Interviewer: A proline sits in a loop at our site on 2-hydroxychromene-2-carboxylate isomerase from Alphaproteobacteria.

The target sequence is: MSKTVDFIFDFASPNAYLVHKIVPEIEARTGASFNYIPCLLGGIFKATGNQAPMIAFGDIKNKPEYEALEMQRFIARHNLTDFKMNPHFPVISLMLVRGALVAERDGYLMKYIDAMVDAMWEQGLKLDDPEVLHKAYADAGFDADKIMTDMSDDAIKAKLMENTNAAVARGAFGIPTFFVGDEIFFGKERLGQVEDMLA

The starting minibinder, 88 residues long, is: DDDDDRKRKIKEMMKEFKKLMDRFEKELEDEMEDNDNVDDIEIIKLAKKFKKELKRELKKFGMNPKERIRFLQKFAYEAEQLLLEDSN

Computed backbone of the complex, before any changes:
């Protein structure tokens, strides 16, 4: 029986992009499968109180610089030199995540994630603009009209709400979050421990 | 002194932010009254309208680049929550 990692995922997180880029290496080393669960980061934050307004403006001196250093270290370690901070940050990812659920329903989730994380974090596109998103879908070879239409289906909307609420119920408070059985791991820095669980 | 001045500006901008979010929510409700199956694209266009308004208010209230990003992030997450709940 191959082991599975549930990967709580949103395009809004640059750390989710970074993890996504090294998942194939981990799968190759362990034989495990990462099961991507599209969720809405804003929904997780609301449900857990993670972004209370007073906390958002109370940065600890030196901590943001250290977090930037840790990201640069991860990029350098894994040679992820195509990463660019999106110049339109923060981009509202609701359409992207609903589109991921359309892709999942129609059997091409991983192709969708591959293309759209690159559009967000390598090409730096304004993916909360419907015209930009439509073009990005077409350029990636997807049926752009179908995705843009179907992301408004009630079943798709309900699935996103269900995924997001289920992730919080399991203990998620941010993205990336990983579950290996009942064990929770938060953050790209925990991937070594996640991999140990898969051995 | 400078910290107190920044805190006062942030507090005033937070009041304006709450007003902006209240208007966004009301316009979202009005859109729902006109259409039982509200299209995500039209709702996202509404969010873009208010994001642009927020950018203007942040400049008007003298928010610095870090503060502007913080308010824009707050807007993005609160807008997503409203739009997620609007899924019926």
């Amino acid at each position: 029986m191959s082991k599975t990692v549930d990967f709580i995922f949103d395009f809004a997180s640059p750390n989710a992009y970074l993890v996504h880029k090294i998942v194939p290496e981990i799968e190759a080393r362990t034989g495990a499968s990462f099961n991507y669960i599209p969720c809405l980061l804003g929904g997780i934050f609301k449900a857990t109180g993670n972004q209370a307004p007073m906390i958002a403006f109370g940065d600890i001196k030196n901590k943001p610089e250290y977090e930037a250093l840790e990201m640069q270290r991860f990029i350098a370690r894994h040679n992820l030199t195509d990463f660019k901070m999106n110049p339109h940050f923060p981009v509202i990812s609701l359409m992207l995540v609903r589109g991921a659920l359309v892709a999942e329903r129609d059997g091409y989730l991983m192709k969708y994630i591959d293309a759209m994380v690159d559009a967000m974090w390598e090409q730096g596109l304004k993916l909360d603009d419907p015209e930009v998103l439509h073009k990005a879908y077409a350029d990636a070879g997807f049926d752009a009209d179908k995705i843009m239409t179907d992301m408004s289906d009630d079943a798709i909307k309900a699935k996103l709400m269900e995924n997001t609420n289920a992730a919080v119920a399991r203990g998620a408070f941010g993205i990336p979050t990983f579950f290996v059985g009942d064990e929770i791991f938060f953050g790209k820095e925990r991937l070594g421990q996640v991999e140990d669980m898969l051995a | 002194d400078d910290d107190d001045d920044r805190k006062r500006k942030i507090k005033e901008m937070m009041k304006e932010f709450k007003k902006l979010m209240d208007r966004f929510e009301k316009e979202l409700e009005d859109e729902m009254e006109d259409n039982d199956n509200v299209d995500d694209i039209e709702i996202i266009k509404l969010a873009k309208k208010f994001k642009k308004e927020l950018k203007r208010e942040l400049k008007k209230f003298g928010m610095n680049p870090k503060e502007r990003i913080r308010f824009l992030q707050k807007f993005a997450y609160e807008a997503e929550q409203l739009l997620l709940e609007d899924s019926n």

How should I read the outcomes?

Designer: Every structure and outcome is a computed view of the interface, not a measurement. Each step is compared with the working design, the best so far. Edited residues belong to the binder, and their contact partners to the target.

Interviewer: Are F71L and L83R, in helix 3, likely to hurt the interaction? F71 rests on target F57, and L83 on L94.

Designer: Yes, they likely hurt it badly, so both are dropped. No reliable pose emerges. Charge beside a leucine or the loss of an aromatic ring could be responsible.

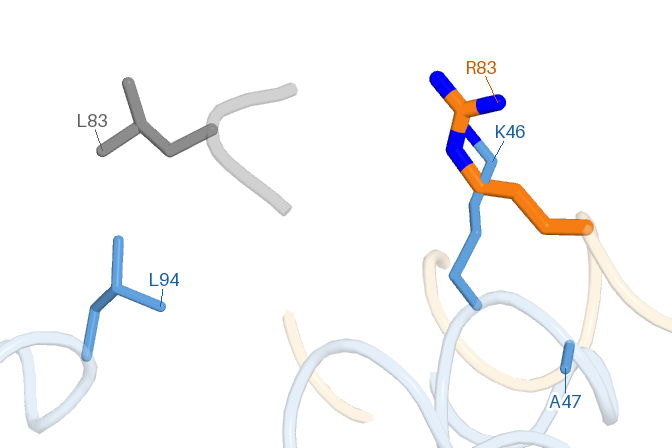
L83R laid onto the earlier pose, with the old side chain gray, the new orange, and target K46, A47 and L94 blue. Here and below, any dashes link polar atoms that lie close in one sampled model; a bond that most other predictions lack is treated as absent in the text.

Interviewer: Describe I44M with R70N. I44, in helix 2, touches target L94 and M95. R70, in helix 3, touches F57, hydrogen-bonds to A56's backbone and pairs with D59.

Designer: Improvement, as predicted, so both carry forward. M44 reaches I92, M95 and D128, while N70 only grazes F57. Flexible methionine may fit this largely nonpolar patch better, though neither edit is tested alone.

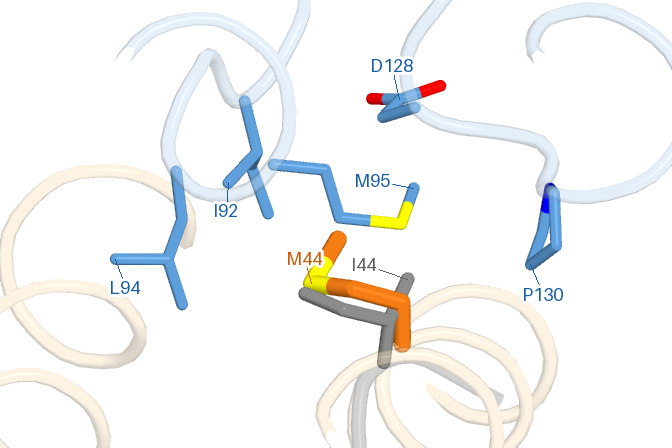
I44M among target I92, L94, M95 and D128.

Interviewer: What happens with I10V and E85D? I10, in helix 1, now has no lasting contact, and E85, late in helix 3, forms a salt bridge with target K46.

Designer: Predicted binding is roughly unchanged, so neither stays. V10 remains uninvolved, and D85 loses the bridge and brushes M161. That bridge seems dispensable.

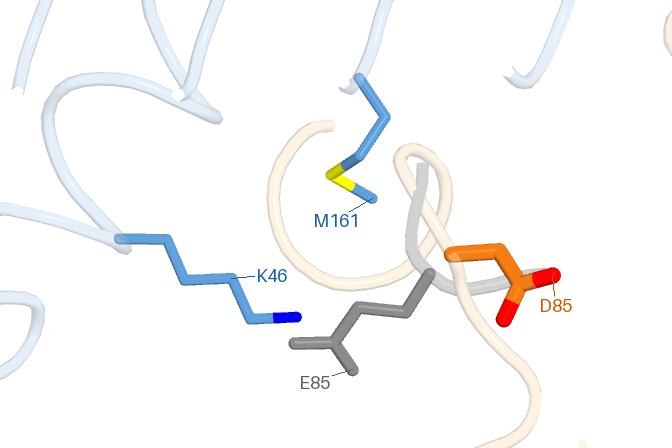
E85D with target K46 and M161.

Interviewer: Briefly, Q73I with L83M? In helix 3, Q73 lies against target F89 and the proline, P90, and L83 against L94.

Designer: They improve modelled binding, and both are kept. I73 retains its partners and adds M54 and I55, while M83 adds I92. Binder K66 also gains a hydrogen bond to target G58's backbone. Isoleucine plausibly suits these greasy neighbours better than polar glutamine, but either edit could contribute.

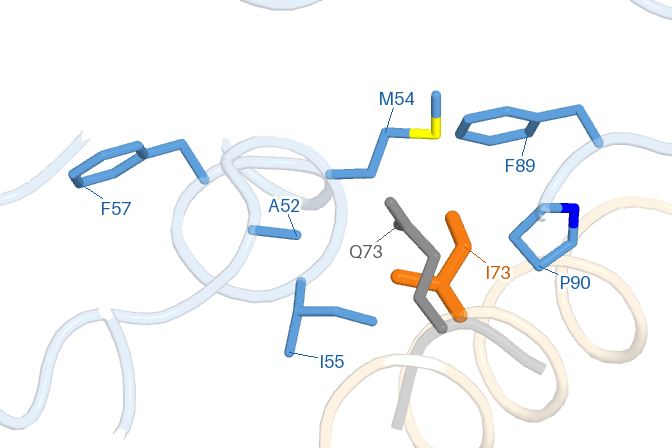
Q73I among target M54, I55, F89 and P90.

Interviewer: Do Y77T and Q81D sacrifice strength? Along helix 3, Y77 covers target L41, G42, F45 and A52, and Q81 meets K46.

Designer: No, predicted strength is about preserved, and the working design stands. T77 still touches G42 and F45, and D81 touches K46, which may be enough.

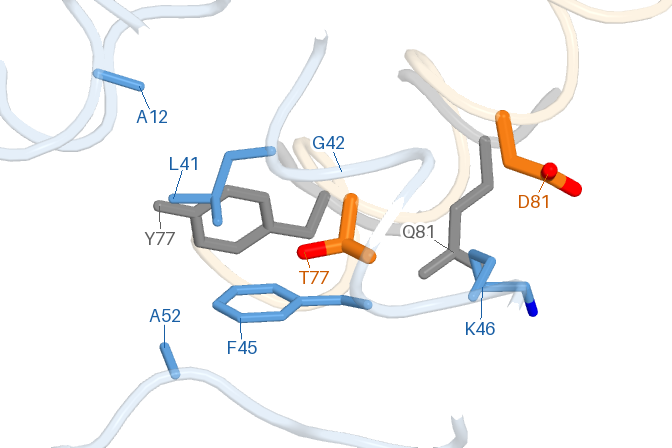
Y77T and Q81D with target L41, G42, F45 and K46.

Interviewer: Could you tell me whether I41A and K48L are likely to hurt? In helix 2, I41 contacts target P130 and M148, and K48 forms a salt bridge with D129.

Designer: No, they are expected to help, and both join the working design. A41 keeps only P130, L48 lies against D128 and D129, and binder K45 now reaches target P130. The helix may settle more comfortably, but the contacts don't clearly explain the gain.

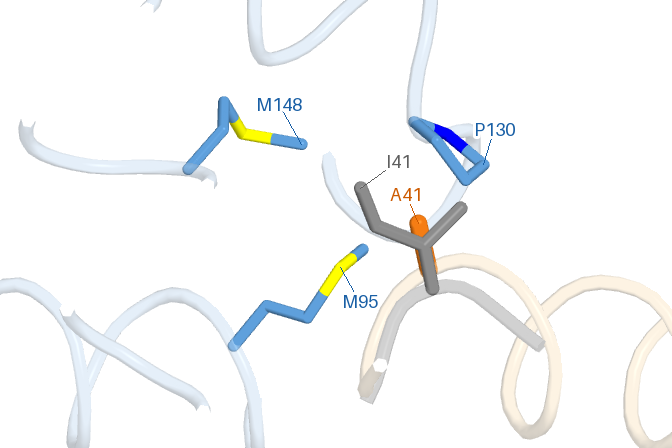
I41A with target M95, P130 and M148.

Interviewer: A verdict on V38S with E80N? The backbone of loop residue V38 hydrogen-bonds to target K157. E80, in helix 3, touches L40 and I92 and hydrogen-bonds to S93, including its backbone.

Designer: Decline, in the prediction, so neither is kept. S38 has no stable partner. N80 holds L40 and bonds to L94's backbone, but gives up I92 and S93. Glutamate's reach may matter, or the loop may have shifted.

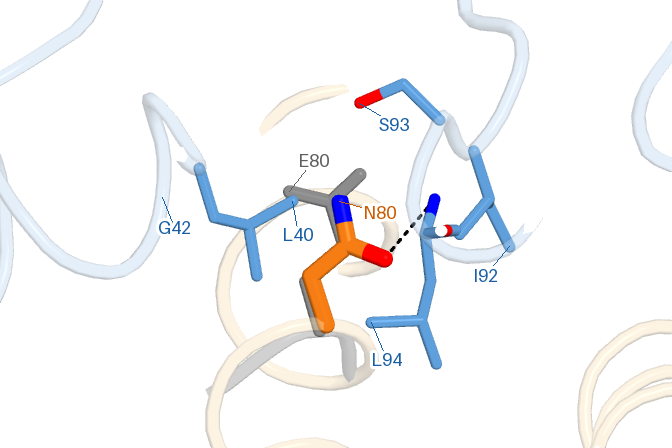
E80N with target L40, I92, S93 and L94.

Interviewer: What if we go with A41G and A76L? A41 touches target P130, and A76, in helix 3, touches P90.

Designer: Computed binding gets weaker, so the alanines stay. G41 merely skims M95 and P130, while L76 contacts P90, V91 and I92. Glycine may loosen the helix, or leucine may crowd the target loop despite touching more of it.

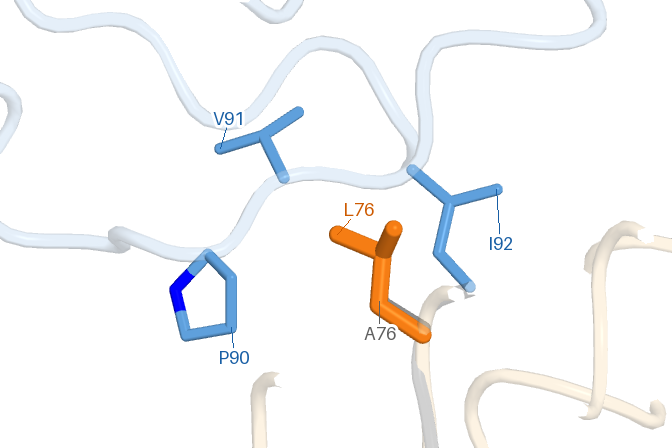
A76L with target P90, V91 and I92.

Interviewer: In short, A47M with Q81Y? A47, in helix 2, grazes target I92. Q81 touches K46 and now hydrogen-bonds to G42's backbone.

Designer: They impair predicted binding and are discarded. M47 presses on I92, and Y81 keeps K46 without the hydrogen bond. Binder K45 and A76 lose target P130 and P90 respectively, suggesting that added bulk displaces the helices.

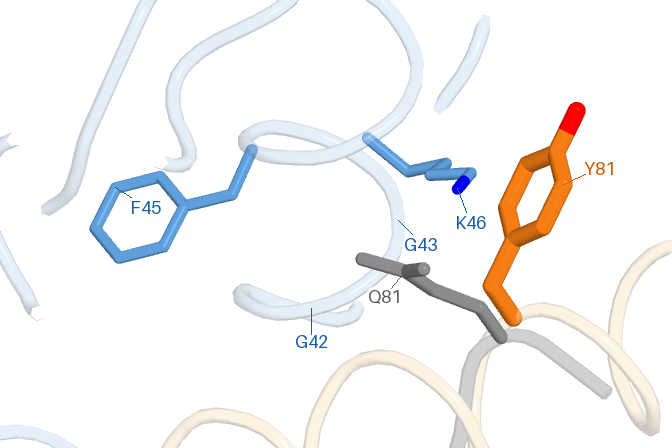
Q81Y with target G42, G43, F45 and K46.

Interviewer: Do A47S and F75V cost strength? Both A47 and F75, in helix 3, only brush target I92.

Designer: Yes, a great deal in the prediction, and both are dropped. There is no dependable pose to inspect. Such faint contacts hardly explain the loss, so these residues may support the binder's own fold.

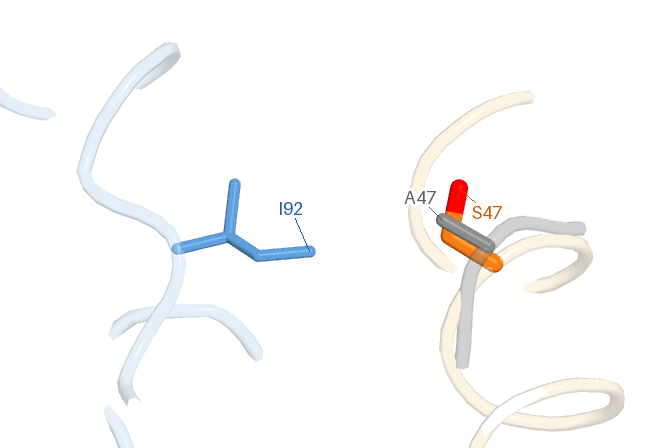
A47S with target I92.

Interviewer: Would N70V with Q81D harm the interaction? N70 now rests on target I55, and Q81 engages G42 and K46.

Designer: No, it is expected to stay about the same, so neither is adopted. V70 touches M54 instead, and D81 keeps only K46. The hydrogen bond to G42 appears optional.

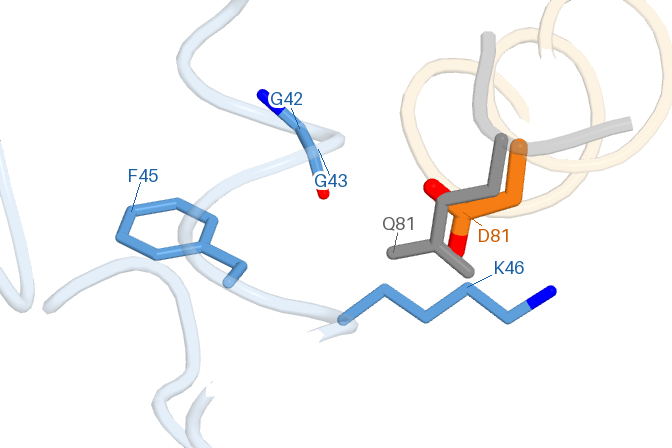
Q81D with target G42, G43, F45 and K46.

Interviewer: Give me a verdict on the effect of Y77N with S87G. Y77 lies on target L41, G42 and F45, and S87, ending helix 3, on K157.

Designer: Negligible, as modelled, so the working design remains. N77 retains F45, and G87 is only glancingly near R98 and K157. As with threonine, the aromatic ring at 77 seems unnecessary.

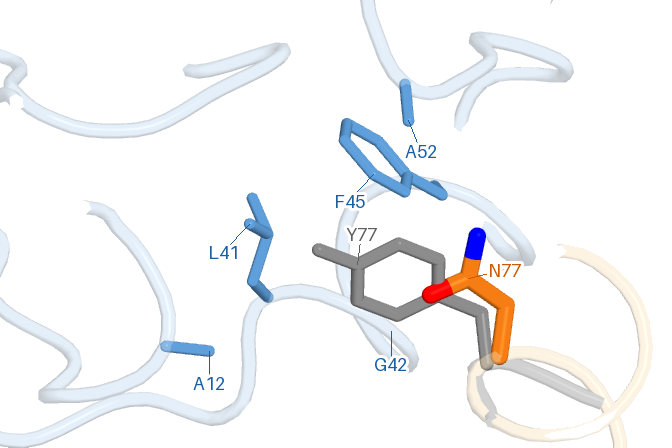
Y77N with target L41, G42 and F45.

Interviewer: What happens to binding with L48Y and F75L? L48 sits against target D128 and D129, and F75 skims I92.

Designer: It is predicted to get far weaker, and neither edit stays. No convincing pose forms. Both steps replacing F75 fare badly, hinting at a structural role, but each includes another edit, and tyrosine might be too bulky here.

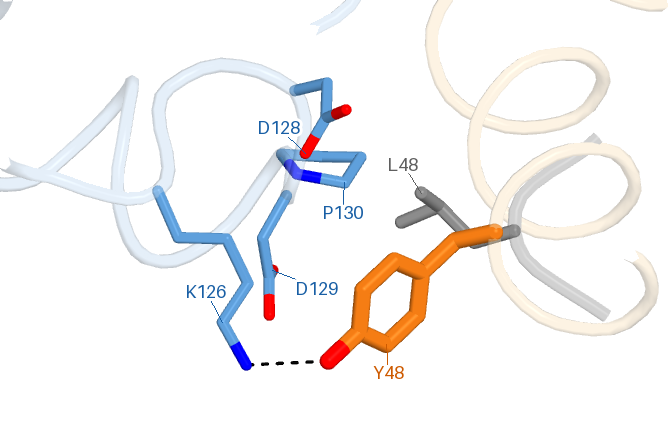
L48Y with target K126, D128, D129 and P130.

Interviewer: Briefly, D39S with E85K? Loop residue D39 lightly touches target S152, and E85 pairs with K46.

Designer: Little predicted effect, so neither carries forward. S39 still brushes S152, and K85 finds no regular partner. An exposed salt bridge may add little because water competes for its charges.

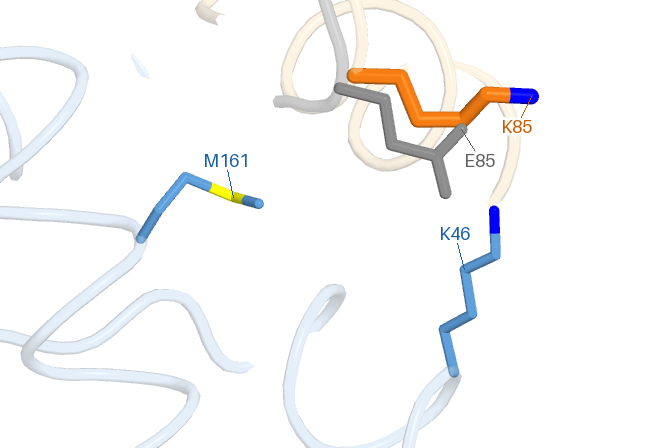
E85K with target K46 and M161.

Interviewer: Does E85R with N88T sacrifice strength? E85 has that bridge to target K46, and the terminal N88 grazes M161.

Designer: No, computed strength is roughly preserved, and the working design is unchanged. Neither new residue holds a contact, so both positions look peripheral.

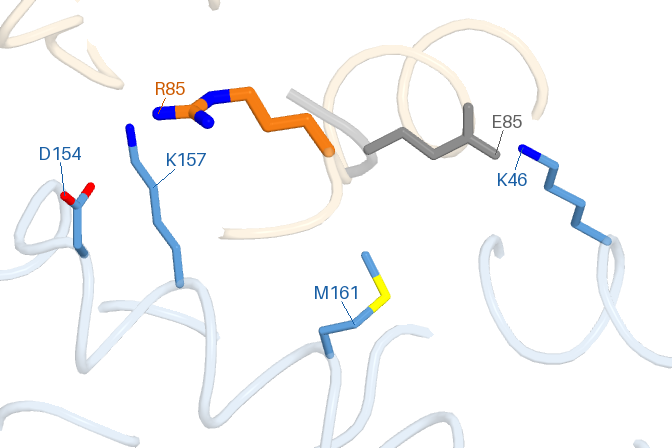
E85R with target K46, D154, K157 and M161.

Interviewer: Are E12A and I69L likely to hurt? E12, in helix 1, has no consistent partner, and I69, in helix 3, touches target M54.

Designer: No, the modelled interaction stays much the same, so neither is taken up. Binder A12 remains out of contact, and L69 adds F89 to M54, while binder L84 loses target L160. These small shifts may offset each other.

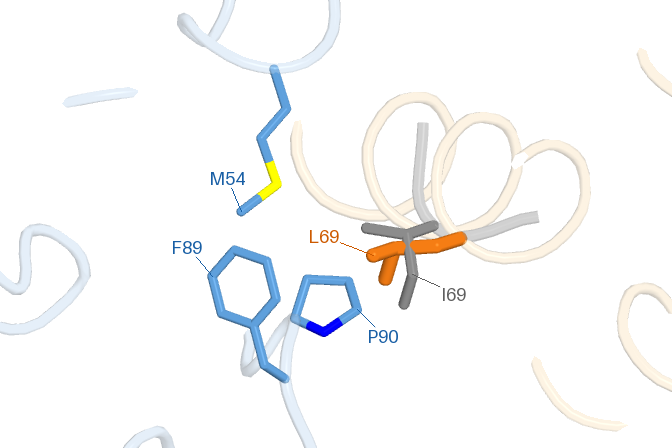
I69L with target M54, F89 and P90.

Interviewer: Which design comes out best overall?

Designer: The one carrying I41A, I44M, K48L, R70N, Q73I and L83M. It is predicted to be far better than the start, with a confidently modelled interface.

Its sequence is: DDDDDRKRKIKEMMKEFKKLMDRFEKELEDEMEDNDNVDDAEIMKLALKFKKELKRELKKFGMNPKERINFLIKFAYEAEQLMLEDSN

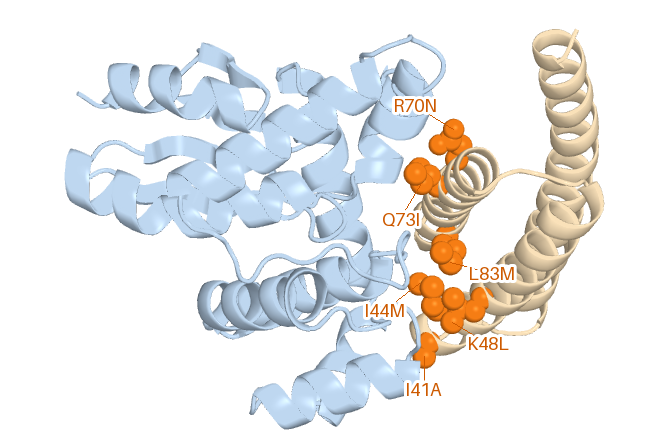
The final complex, with the target pale blue, the binder pale orange and side chains that differ from the start as orange spheres.

Interviewer: What does this target want from a binder?

Designer: The predictions favor nonpolar side chains along helices 2 and 3. Binder I73 meets target M54, I55, F89 and P90. Binder M44 meets I92 and M95, M83 meets L94, and L48 lies over D128 and D129, with a small A41 against P130. These edits arrive in pairs, so individual credit is uncertain.

Acidic residues supply the main polar contacts. Binder E80 hydrogen-bonds to target S93, and binder D40, never edited, forms salt bridges with target R98 and K157. Binder positions 77 and 85 tolerate every replacement tried.

The predictions also favor keeping binder F71, F75, V38, E80 and the alanines at 47 and 76. With the same caution about paired edits, they argue against arginine at 83, tyrosine at 48 or 81, and glycine at 41.